# Side-chain replacements in an antibody Fv against an Enterococcus DUF2969 protein

How can one binder satisfy exposed backbone, nonpolar side chains and negative charge at once? This site on a DUF2969 family protein from Enterococcus combines all three across a loop, a strand and a helix. Covering nonpolar surface is generally favorable, but polar groups that lose their water need new partners.

Target sequence: MAKKNKDIQVQIQDAQKQVNGKTIEVIQLVIGKKIIGELIPDGKNFQIFVDGNSLGAAKSLDDGIEAVIRNWNLHD

Starting Fv: VH: QVQLVQSGAEVKKPGASVKVSCKAFGYTFTDYTYHWVRQAPGQGLEWVGWIEFKLNVVRYAQKFQGRVTMTRDTSISTAYMELSRLRSDDTAVYYCARNAGGYYTGWIGYWGQGTMVTVSS VL: DIQMTQSPSSVSASVGDRVTIACQASQSVDDDLNWYQQRPGKAPQLLIYKASSLHSGVPSRFSGSGSGTDFTLTINSLQPEDFATYYCQQDQYYPLTFGGGTKLEIK

Here is the predicted structure of the unmutated complex.
Amino acid sequence: MAKKNKDIQVQIQDAQKQVNGKTIEVIQLVIGKKIIGELIPDGKNFQIFVDGNSLGAAKSLDDGIEAVIRNWNLHD
Amino acid sequence: QVQLVQSGAEVKKPGASVKVSCKAFGYTFTDYTYHWVRQAPGQGLEWVGWIEFKLNVVRYAQKFQGRVTMTRDTSISTAYMELSRLRSDDTAVYYCARNAGGYYTGWIGYWGQGTMVTVSS
Amino acid sequence: DIQMTQSPSSVSASVGDRVTIACQASQSVDDDLNWYQQRPGKAPQLLIYKASSLHSGVPSRFSGSGSGTDFTLTINSLQPEDFATYYCQQDQYYPLTFGGGTKLEIK
Repeated sequence: MAKKNKDIQVQIQDAQKQVNGKTIEVIQLVIGKKIIGELIPDGKNFQIFVDGNSLGAAKSLDDGIEAVIRNWNLHD
Repeated sequence: QVQLVQSGAEVKKPGASVKVSCKAFGYTFTDYTYHWVRQAPGQGLEWVGWIEFKLNVVRYAQKFQGRVTMTRDTSISTAYMELSRLRSDDTAVYYCARNAGGYYTGWIGYWGQGTMVTVSS
Repeated sequence: DIQMTQSPSSVSASVGDRVTIACQASQSVDDDLNWYQQRPGKAPQLLIYKASSLHSGVPSRFSGSGSGTDFTLTINSLQPEDFATYYCQQDQYYPLTFGGGTKLEIK
């Protein structure tokens, strides 16, 4: 049984992706070299994606970050 | 009373690394974001990045990406900033500072005394 | 990156004067604009956050106004301790960026 590692650091990086010829801004959450989730700004909200799957929307960047980290902790 | 105490001045050669510490005292504990801001002699202020202490989340200004590492030790209420591959234009006073508002706010409310880092050949 | 332009770069004033300092952002930052005071040889200190809210312990002679791209810091009835450099800073977009500073000097 593995314990959750409290000192794992998440880094936020900004990236751009091309979707149907449009450049969109993406906020990536990264552990080491692995992207563990992405947030896409959508008006005042943030759409949450993990491994290509939507986890819904967050009302703030804070909530989006916490949602991605919570998902990673539960599934890793 | 909130107090941030930074490590002492450093003199480094180009290509070296420096690690600055910032210890929190008083009623300032782990549920805060710590910013690092630098000021070259006679110049204005430049944001380097922040570390969120509880979740260990970092964000860096793009110009420092790949050269800066921010860490923390929650057991001693201390934040760290390490800057590598130093060059002469990294000469500056480096401040640590705690946010004054909620998580991830850029209201930089409580500042350490600064650490002078001089990079000279 | 959001460019923050302060004017004037310096101003001379006397104790008791009213001083205004301007800050302009290169694009709208809504009300996500903060003001700092830096006395010579000291760290900056937060004065105003969210364009107009006074930080704890800041005297009421300081006030901030504006939104979007144009912001003003006003100091009513200058005191000797107010002679310092003042910086604006936006926190709407990353990286956080500061204005170039306005040095307030005794006349």

All structures and binding outcomes here are computational estimates, and none has been measured. Binder residues are marked HC (heavy chain) or LC (light chain) and numbered sequentially along each chain; unmarked residues belong to the target.

In the starting model, CDR-H2 lies along the target strand, with HC N56 and HC V58 pairing backbone to backbone with V10, and HC V58 also with I12. In CDR-H3, HC Y104 rests against the helix. Each step modifies the working design, meaning the best so far, and is compared with it.

## Step 1: HC Y103S

What happens when a CDR-H3 tyrosine beside the helix shrinks to serine?

Result: The variant is predicted to bind far better. The tyrosine only grazes D62 and E66, and the serine only grazes D62. A small hydroxyl side chain may suit this acidic surface better than a bulky ring, although such faint contacts hardly explain the size of the gain. HC Y103S is carried forward.

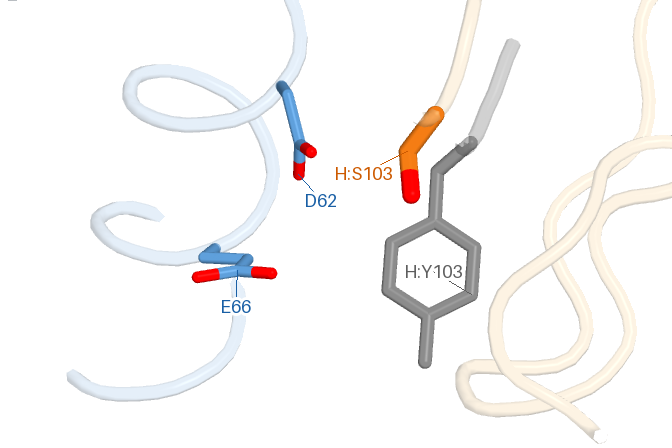
HC Y103S near D62 and E66, with the old side chain gray, the new one orange and target residues blue. Only one of the repeated predictions is pictured each time, with dashes for its possible hydrogen bonds; the description keeps to bonds found in a majority of the models.

## Step 2: HC Y104I

How does isoleucine compare with the neighboring tyrosine?

Result: This replacement is predicted to be beneficial. Tyrosine lies against D62 and I65. Isoleucine gives up I65 but stays against D62 and adds a hydrogen bond to it from its own backbone. The smaller side chain may let the main chain approach the aspartate. HC Y104I joins the working design.

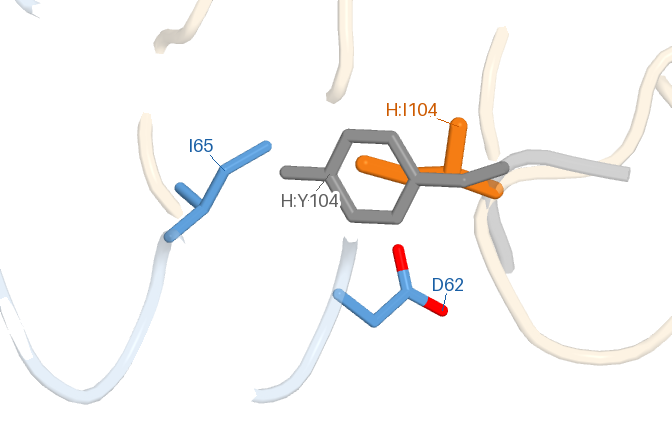
HC Y104I with target D62 and I65.

## Step 3: HC R59K

What follows from exchanging one positive side chain for another in CDR-H2?

Result: The lysine variant is expected to be a weaker binder. Like arginine, lysine touches I12 and forms a salt bridge with D14. Elsewhere, HC W50 loses its contact with I12, while HC S103 settles against D62. Arginine's broad, flat guanidinium group may organize this corner of the interface better. The arginine stays.

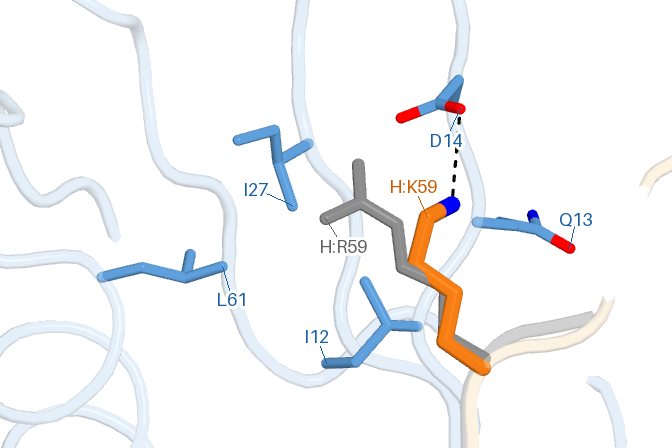
HC R59K among target I12, Q13, D14, I27 and L61.

## Step 4: HC F53P and HC W107P

What is the effect of replacing an aromatic residue with proline in both CDR-H2 and CDR-H3?

Result: Together, the replacements are predicted to be beneficial. Neither position touches the target consistently, before or after, but HC N56 gains a hydrogen bond to the D7 backbone, one also seen in the starting model. Proline restricts backbone motion, so a change in loop shape is a plausible cause. Neither replacement can be credited alone, and both are kept.

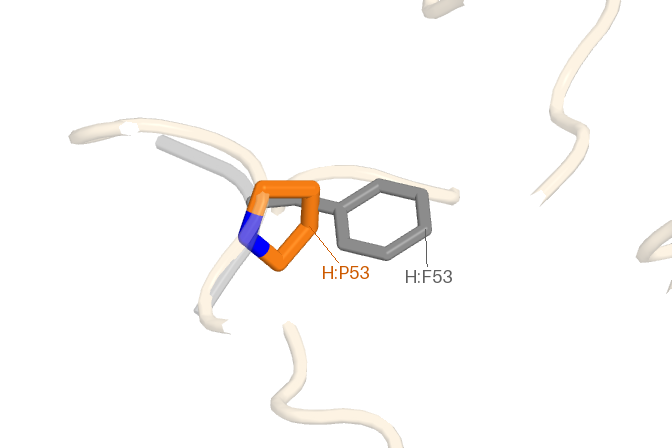
HC F53P, with no target residue near enough to be drawn.

## Step 5: HC V58R

How does arginine fare in the stretch that pairs with the target strand?

Result: It is predicted to be strongly deleterious. Valine sits against Q9 and Q11 while its backbone bonds to V10 and I12. The arginine variant cannot be placed reliably on the target, so its contacts are unknown. A long, charged side chain may disturb the pairing, and the valine is retained.

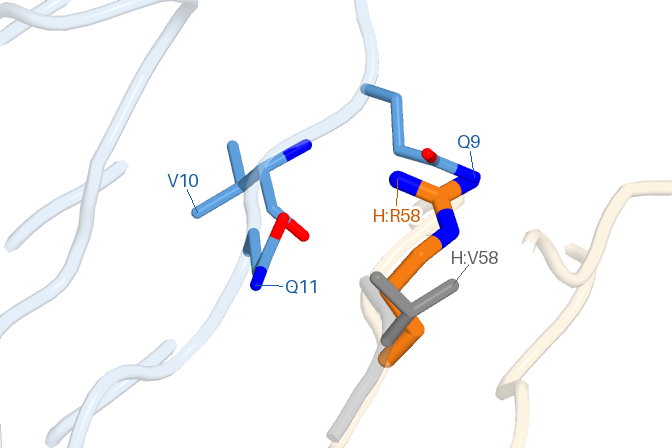
HC V58R laid onto the earlier design's pose, with target Q9, V10 and Q11.

## Step 6: HC N56S

What changes when this CDR-H2 asparagine becomes the shorter, still polar serine?

Result: The design is predicted to bind far worse. Asparagine hydrogen-bonds to D7, the D7 backbone and Q9, and also rests against Q9. Serine preserves only the main-chain pairing with V10. Its hydroxyl probably lacks the reach of the amide, which can donate and accept bonds at separate atoms. The replacement is dropped.

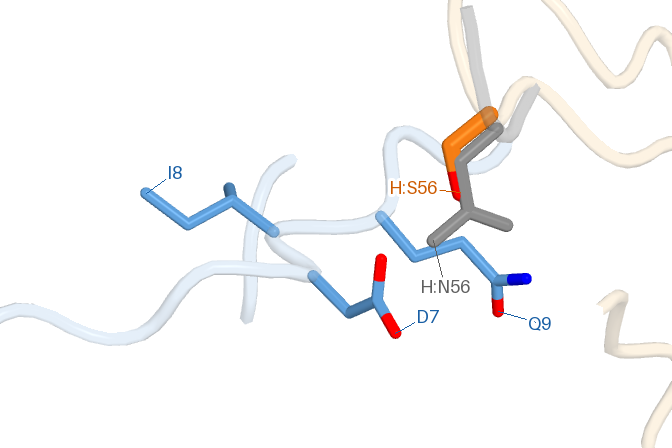
HC N56S beside target D7, I8 and Q9.

## Step 7: HC R59L

What if nonpolar leucine takes the place of the arginine facing I12 and D14?

Result: This variant is expected to be a much weaker binder. Leucine maintains contact with I12 but cannot form the salt bridge to D14. Since lysine keeps that bridge and costs less, positive charge appears to matter here. The working design is unchanged.

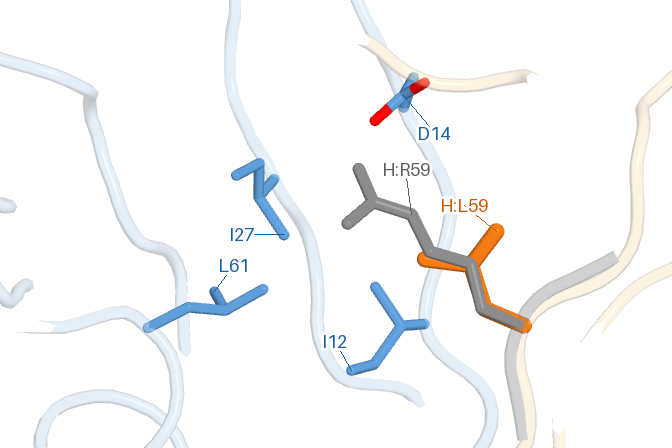
HC R59L with target I12, D14, I27 and L61.

## Step 8: HC T105N and LC Q92E

How do an amide in CDR-H3 and an acid in CDR-L3 act together?

Result: The pair is predicted to be deleterious. HC T105 brushes L61 and D62, whereas asparagine brushes only L61. LC position 92 makes no lasting target contact in either form. HC N56 also loses its bond to the D7 backbone. That loss, or extra negative charge near an acidic site, could contribute, but the two replacements cannot be separated. Neither is kept.

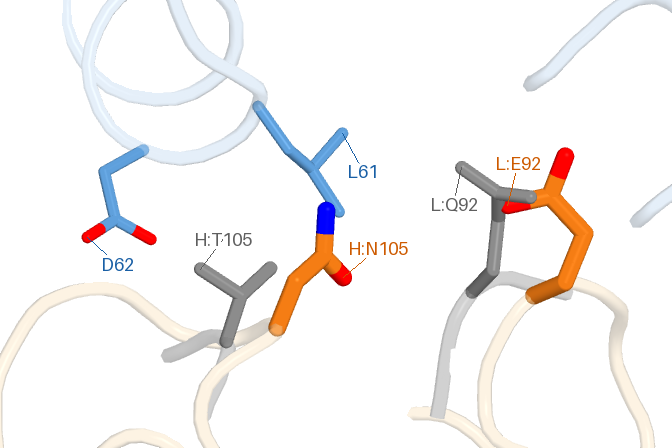
HC T105N and LC Q92E, with target L61 and D62.

## Step 9: HC I51T

What does a smaller, more polar residue do at this CDR-H2 position?

Result: The change is predicted to be about neutral. Isoleucine only skims Q9, and threonine has no persistent contact. HC V57 gains contact with V10 and HC T105 with L61, without a clear benefit. The position seems peripheral to the interface, and the working design keeps isoleucine.

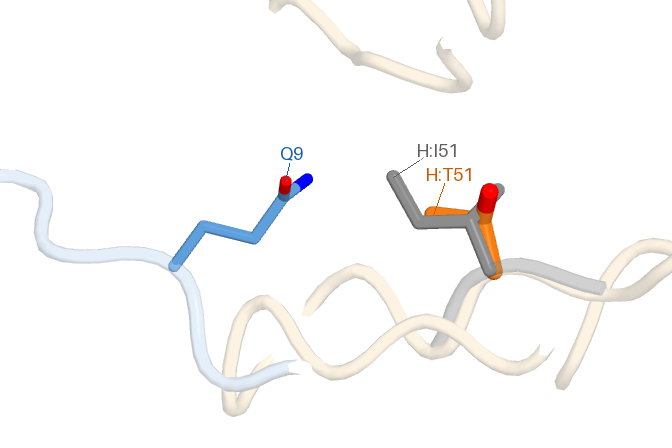
HC I51T near target Q9.

## Step 10: HC V58F and HC R59A

What happens when one strand-facing residue grows to phenylalanine and its neighbor shrinks to alanine?

Result: The variant is predicted to bind far worse. The original pair engages the target from Q9 to I12 and at D14, but no dependable arrangement emerges for the new complex. Alanine cannot form a salt bridge, so step 7 suggests one cause, though the phenylalanine's share is unknown. Both replacements are discarded.

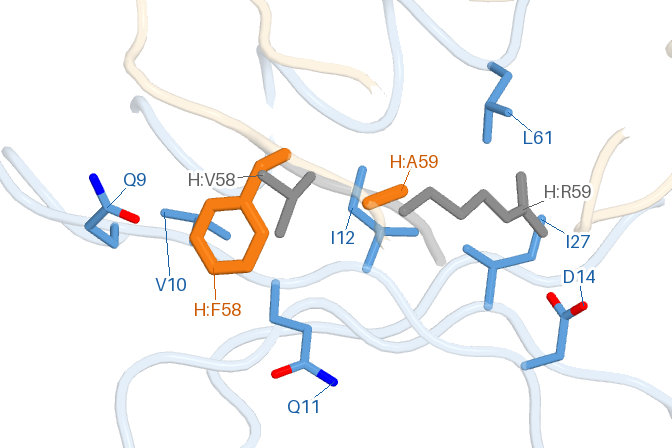
HC V58F and HC R59A with target Q9, V10, Q11, I12, D14, I27 and L61.

## Step 11: HC T105F

How does an aromatic ring compare with threonine beside the helix?

Result: The phenylalanine variant is expected to be a weaker binder. Threonine lightly touches L61 and D62, while the ring packs against F46 and L61. These nonpolar contacts look favorable and do not explain the outcome. Threonine remains.

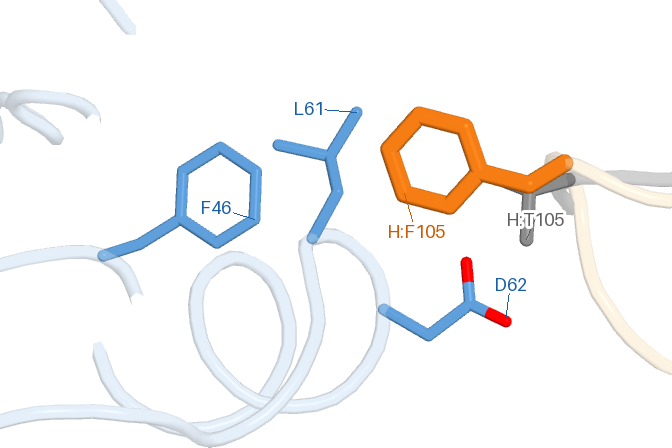
HC T105F with target F46, L61 and D62.

## Step 12: HC S103Y

What does the original tyrosine do now that its loop carries other replacements?

Result: Restoring it is predicted to be deleterious. In the current working design, serine hydrogen-bonds to D62. Tyrosine trades that bond for packing against D62 and E66. Farther away, HC N56 switches its bond from the D7 backbone to that of I8, and HC R72 loses its salt bridge with D7. The ring may shift how the whole binder sits. Serine stays.

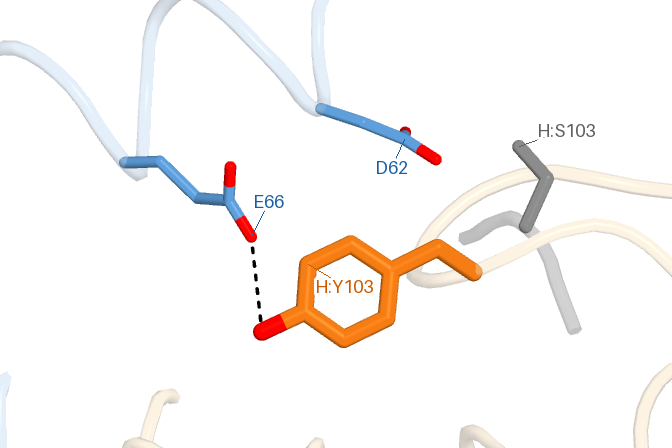
HC S103Y beside target D62 and E66.

## Step 13: HC V58L

How does the interface respond when valine becomes the slightly larger leucine?

Result: The replacement is predicted to be roughly neutral. Leucine preserves the contacts with Q9 and Q11 and the backbone pairing with V10 and I12. HC V57 gains contact with V10, I65 and I69, while HC N56 loses its hydrogen bond to Q9. These changes may offset each other, and leucine is not adopted.

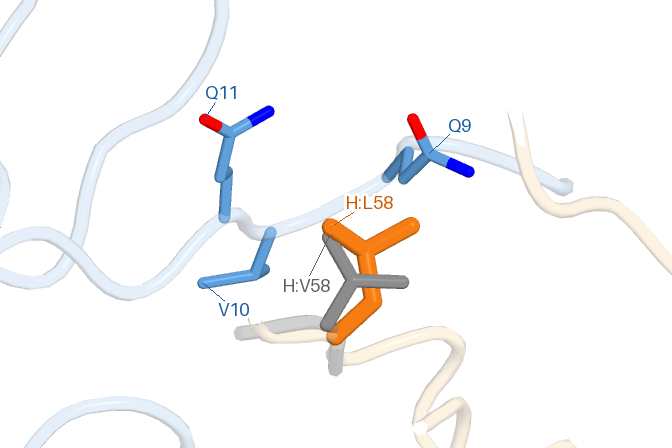
HC V58L with target Q9, V10 and Q11.

## Step 14: HC V57Y

What follows when tyrosine replaces the valine that faces I12?

Result: The design is expected to be a much weaker binder. Tyrosine still touches I12 and also reaches V10, I65 and I69. However, HC L55 loses I69, and HC I104 loses both its packing and its backbone bond with D62. The ring may act as a wedge that lifts other binder residues off the helix. Valine is kept.

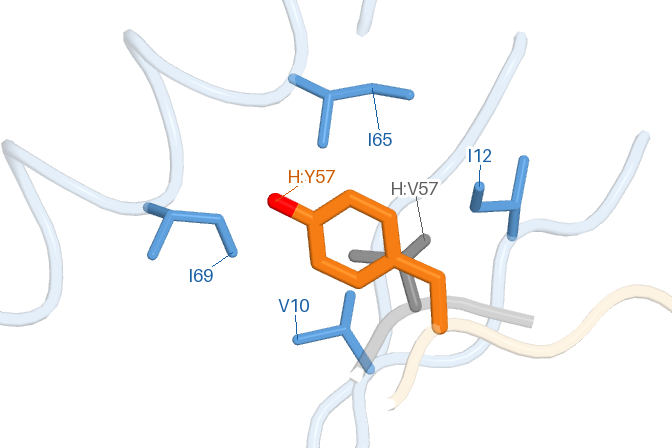
HC V57Y among target V10, I12, I65 and I69.

## Step 15: HC V58Y

How does the same exchange play out one position along?

Result: This variant is predicted to bind worse. Tyrosine keeps valine's backbone pairing and its contacts with Q9 and Q11, and adds packing against V10, as does HC V57. Yet HC Y60 loses Q11, and HC N56 gives up its bonds to Q9 and the D7 backbone while gaining one to the I8 backbone. The ring seems to fit at its neighbors' expense, and it is not carried forward.

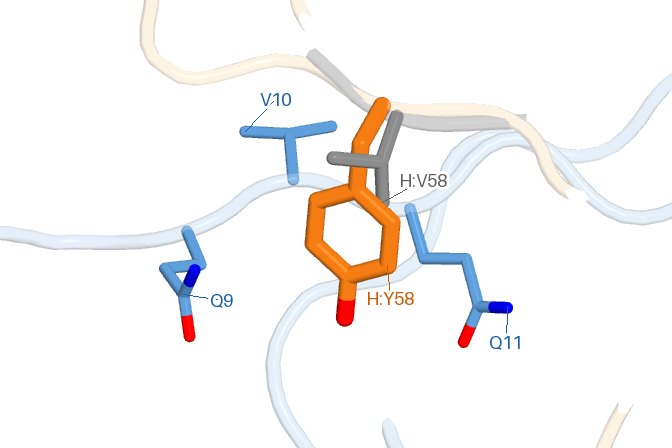
HC V58Y with target Q9, V10 and Q11.

## The design with HC F53P, Y103S, Y104I and W107P

The best design in the series carries the replacements from steps 1, 2 and 4. It is predicted to bind far better than the starting Fv, and its interface is modelled with confidence.

Final Fv: VH: QVQLVQSGAEVKKPGASVKVSCKAFGYTFTDYTYHWVRQAPGQGLEWVGWIEPKLNVVRYAQKFQGRVTMTRDTSISTAYMELSRLRSDDTAVYYCARNAGGSITGPIGYWGQGTMVTVSS VL: DIQMTQSPSSVSASVGDRVTIACQASQSVDDDLNWYQQRPGKAPQLLIYKASSLHSGVPSRFSGSGSGTDFTLTINSLQPEDFATYYCQQDQYYPLTFGGGTKLEIK

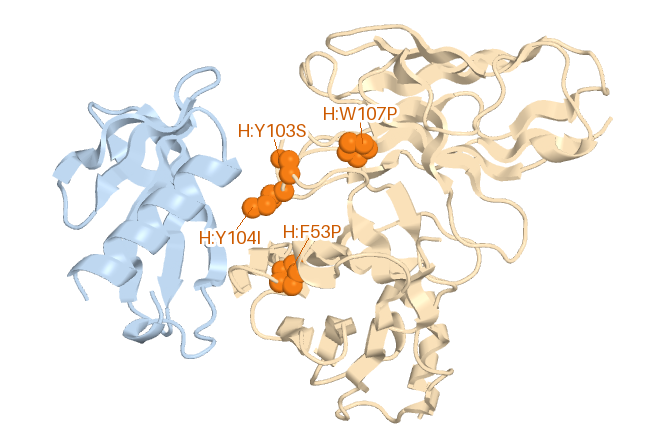
The whole final complex, with the target pale blue, the binder pale orange and side chains that differ from the start as orange spheres.

## What this target wants from a binder

The predictions favor a CDR-H2 that pairs with the backbone of V10 and I12. Along it, they prefer the amide of HC N56 for D7 and Q9, compact valine at HC 57, valine or leucine at HC 58, and arginine at HC 59 for D14. HC W50, HC L55 and the framework residues HC Y60, HC Q65, HC M70 and HC R72 supply further modelled contacts, though none is varied here.

At the helix, the predictions favor serine at HC 103 and isoleucine at HC 104, which bond to D62, the latter through its backbone. Prolines at HC 53 and HC 107 are favored as a pair.

The predictions argue against shortening HC N56, removing the charge at HC 59, placing arginine at HC 58, or using the aromatic rings tried at HC 57, 58, 103, 104 and 105. Several of those rings touch more of the target yet lower predicted binding, so added contact has to be weighed against what neighboring residues lose.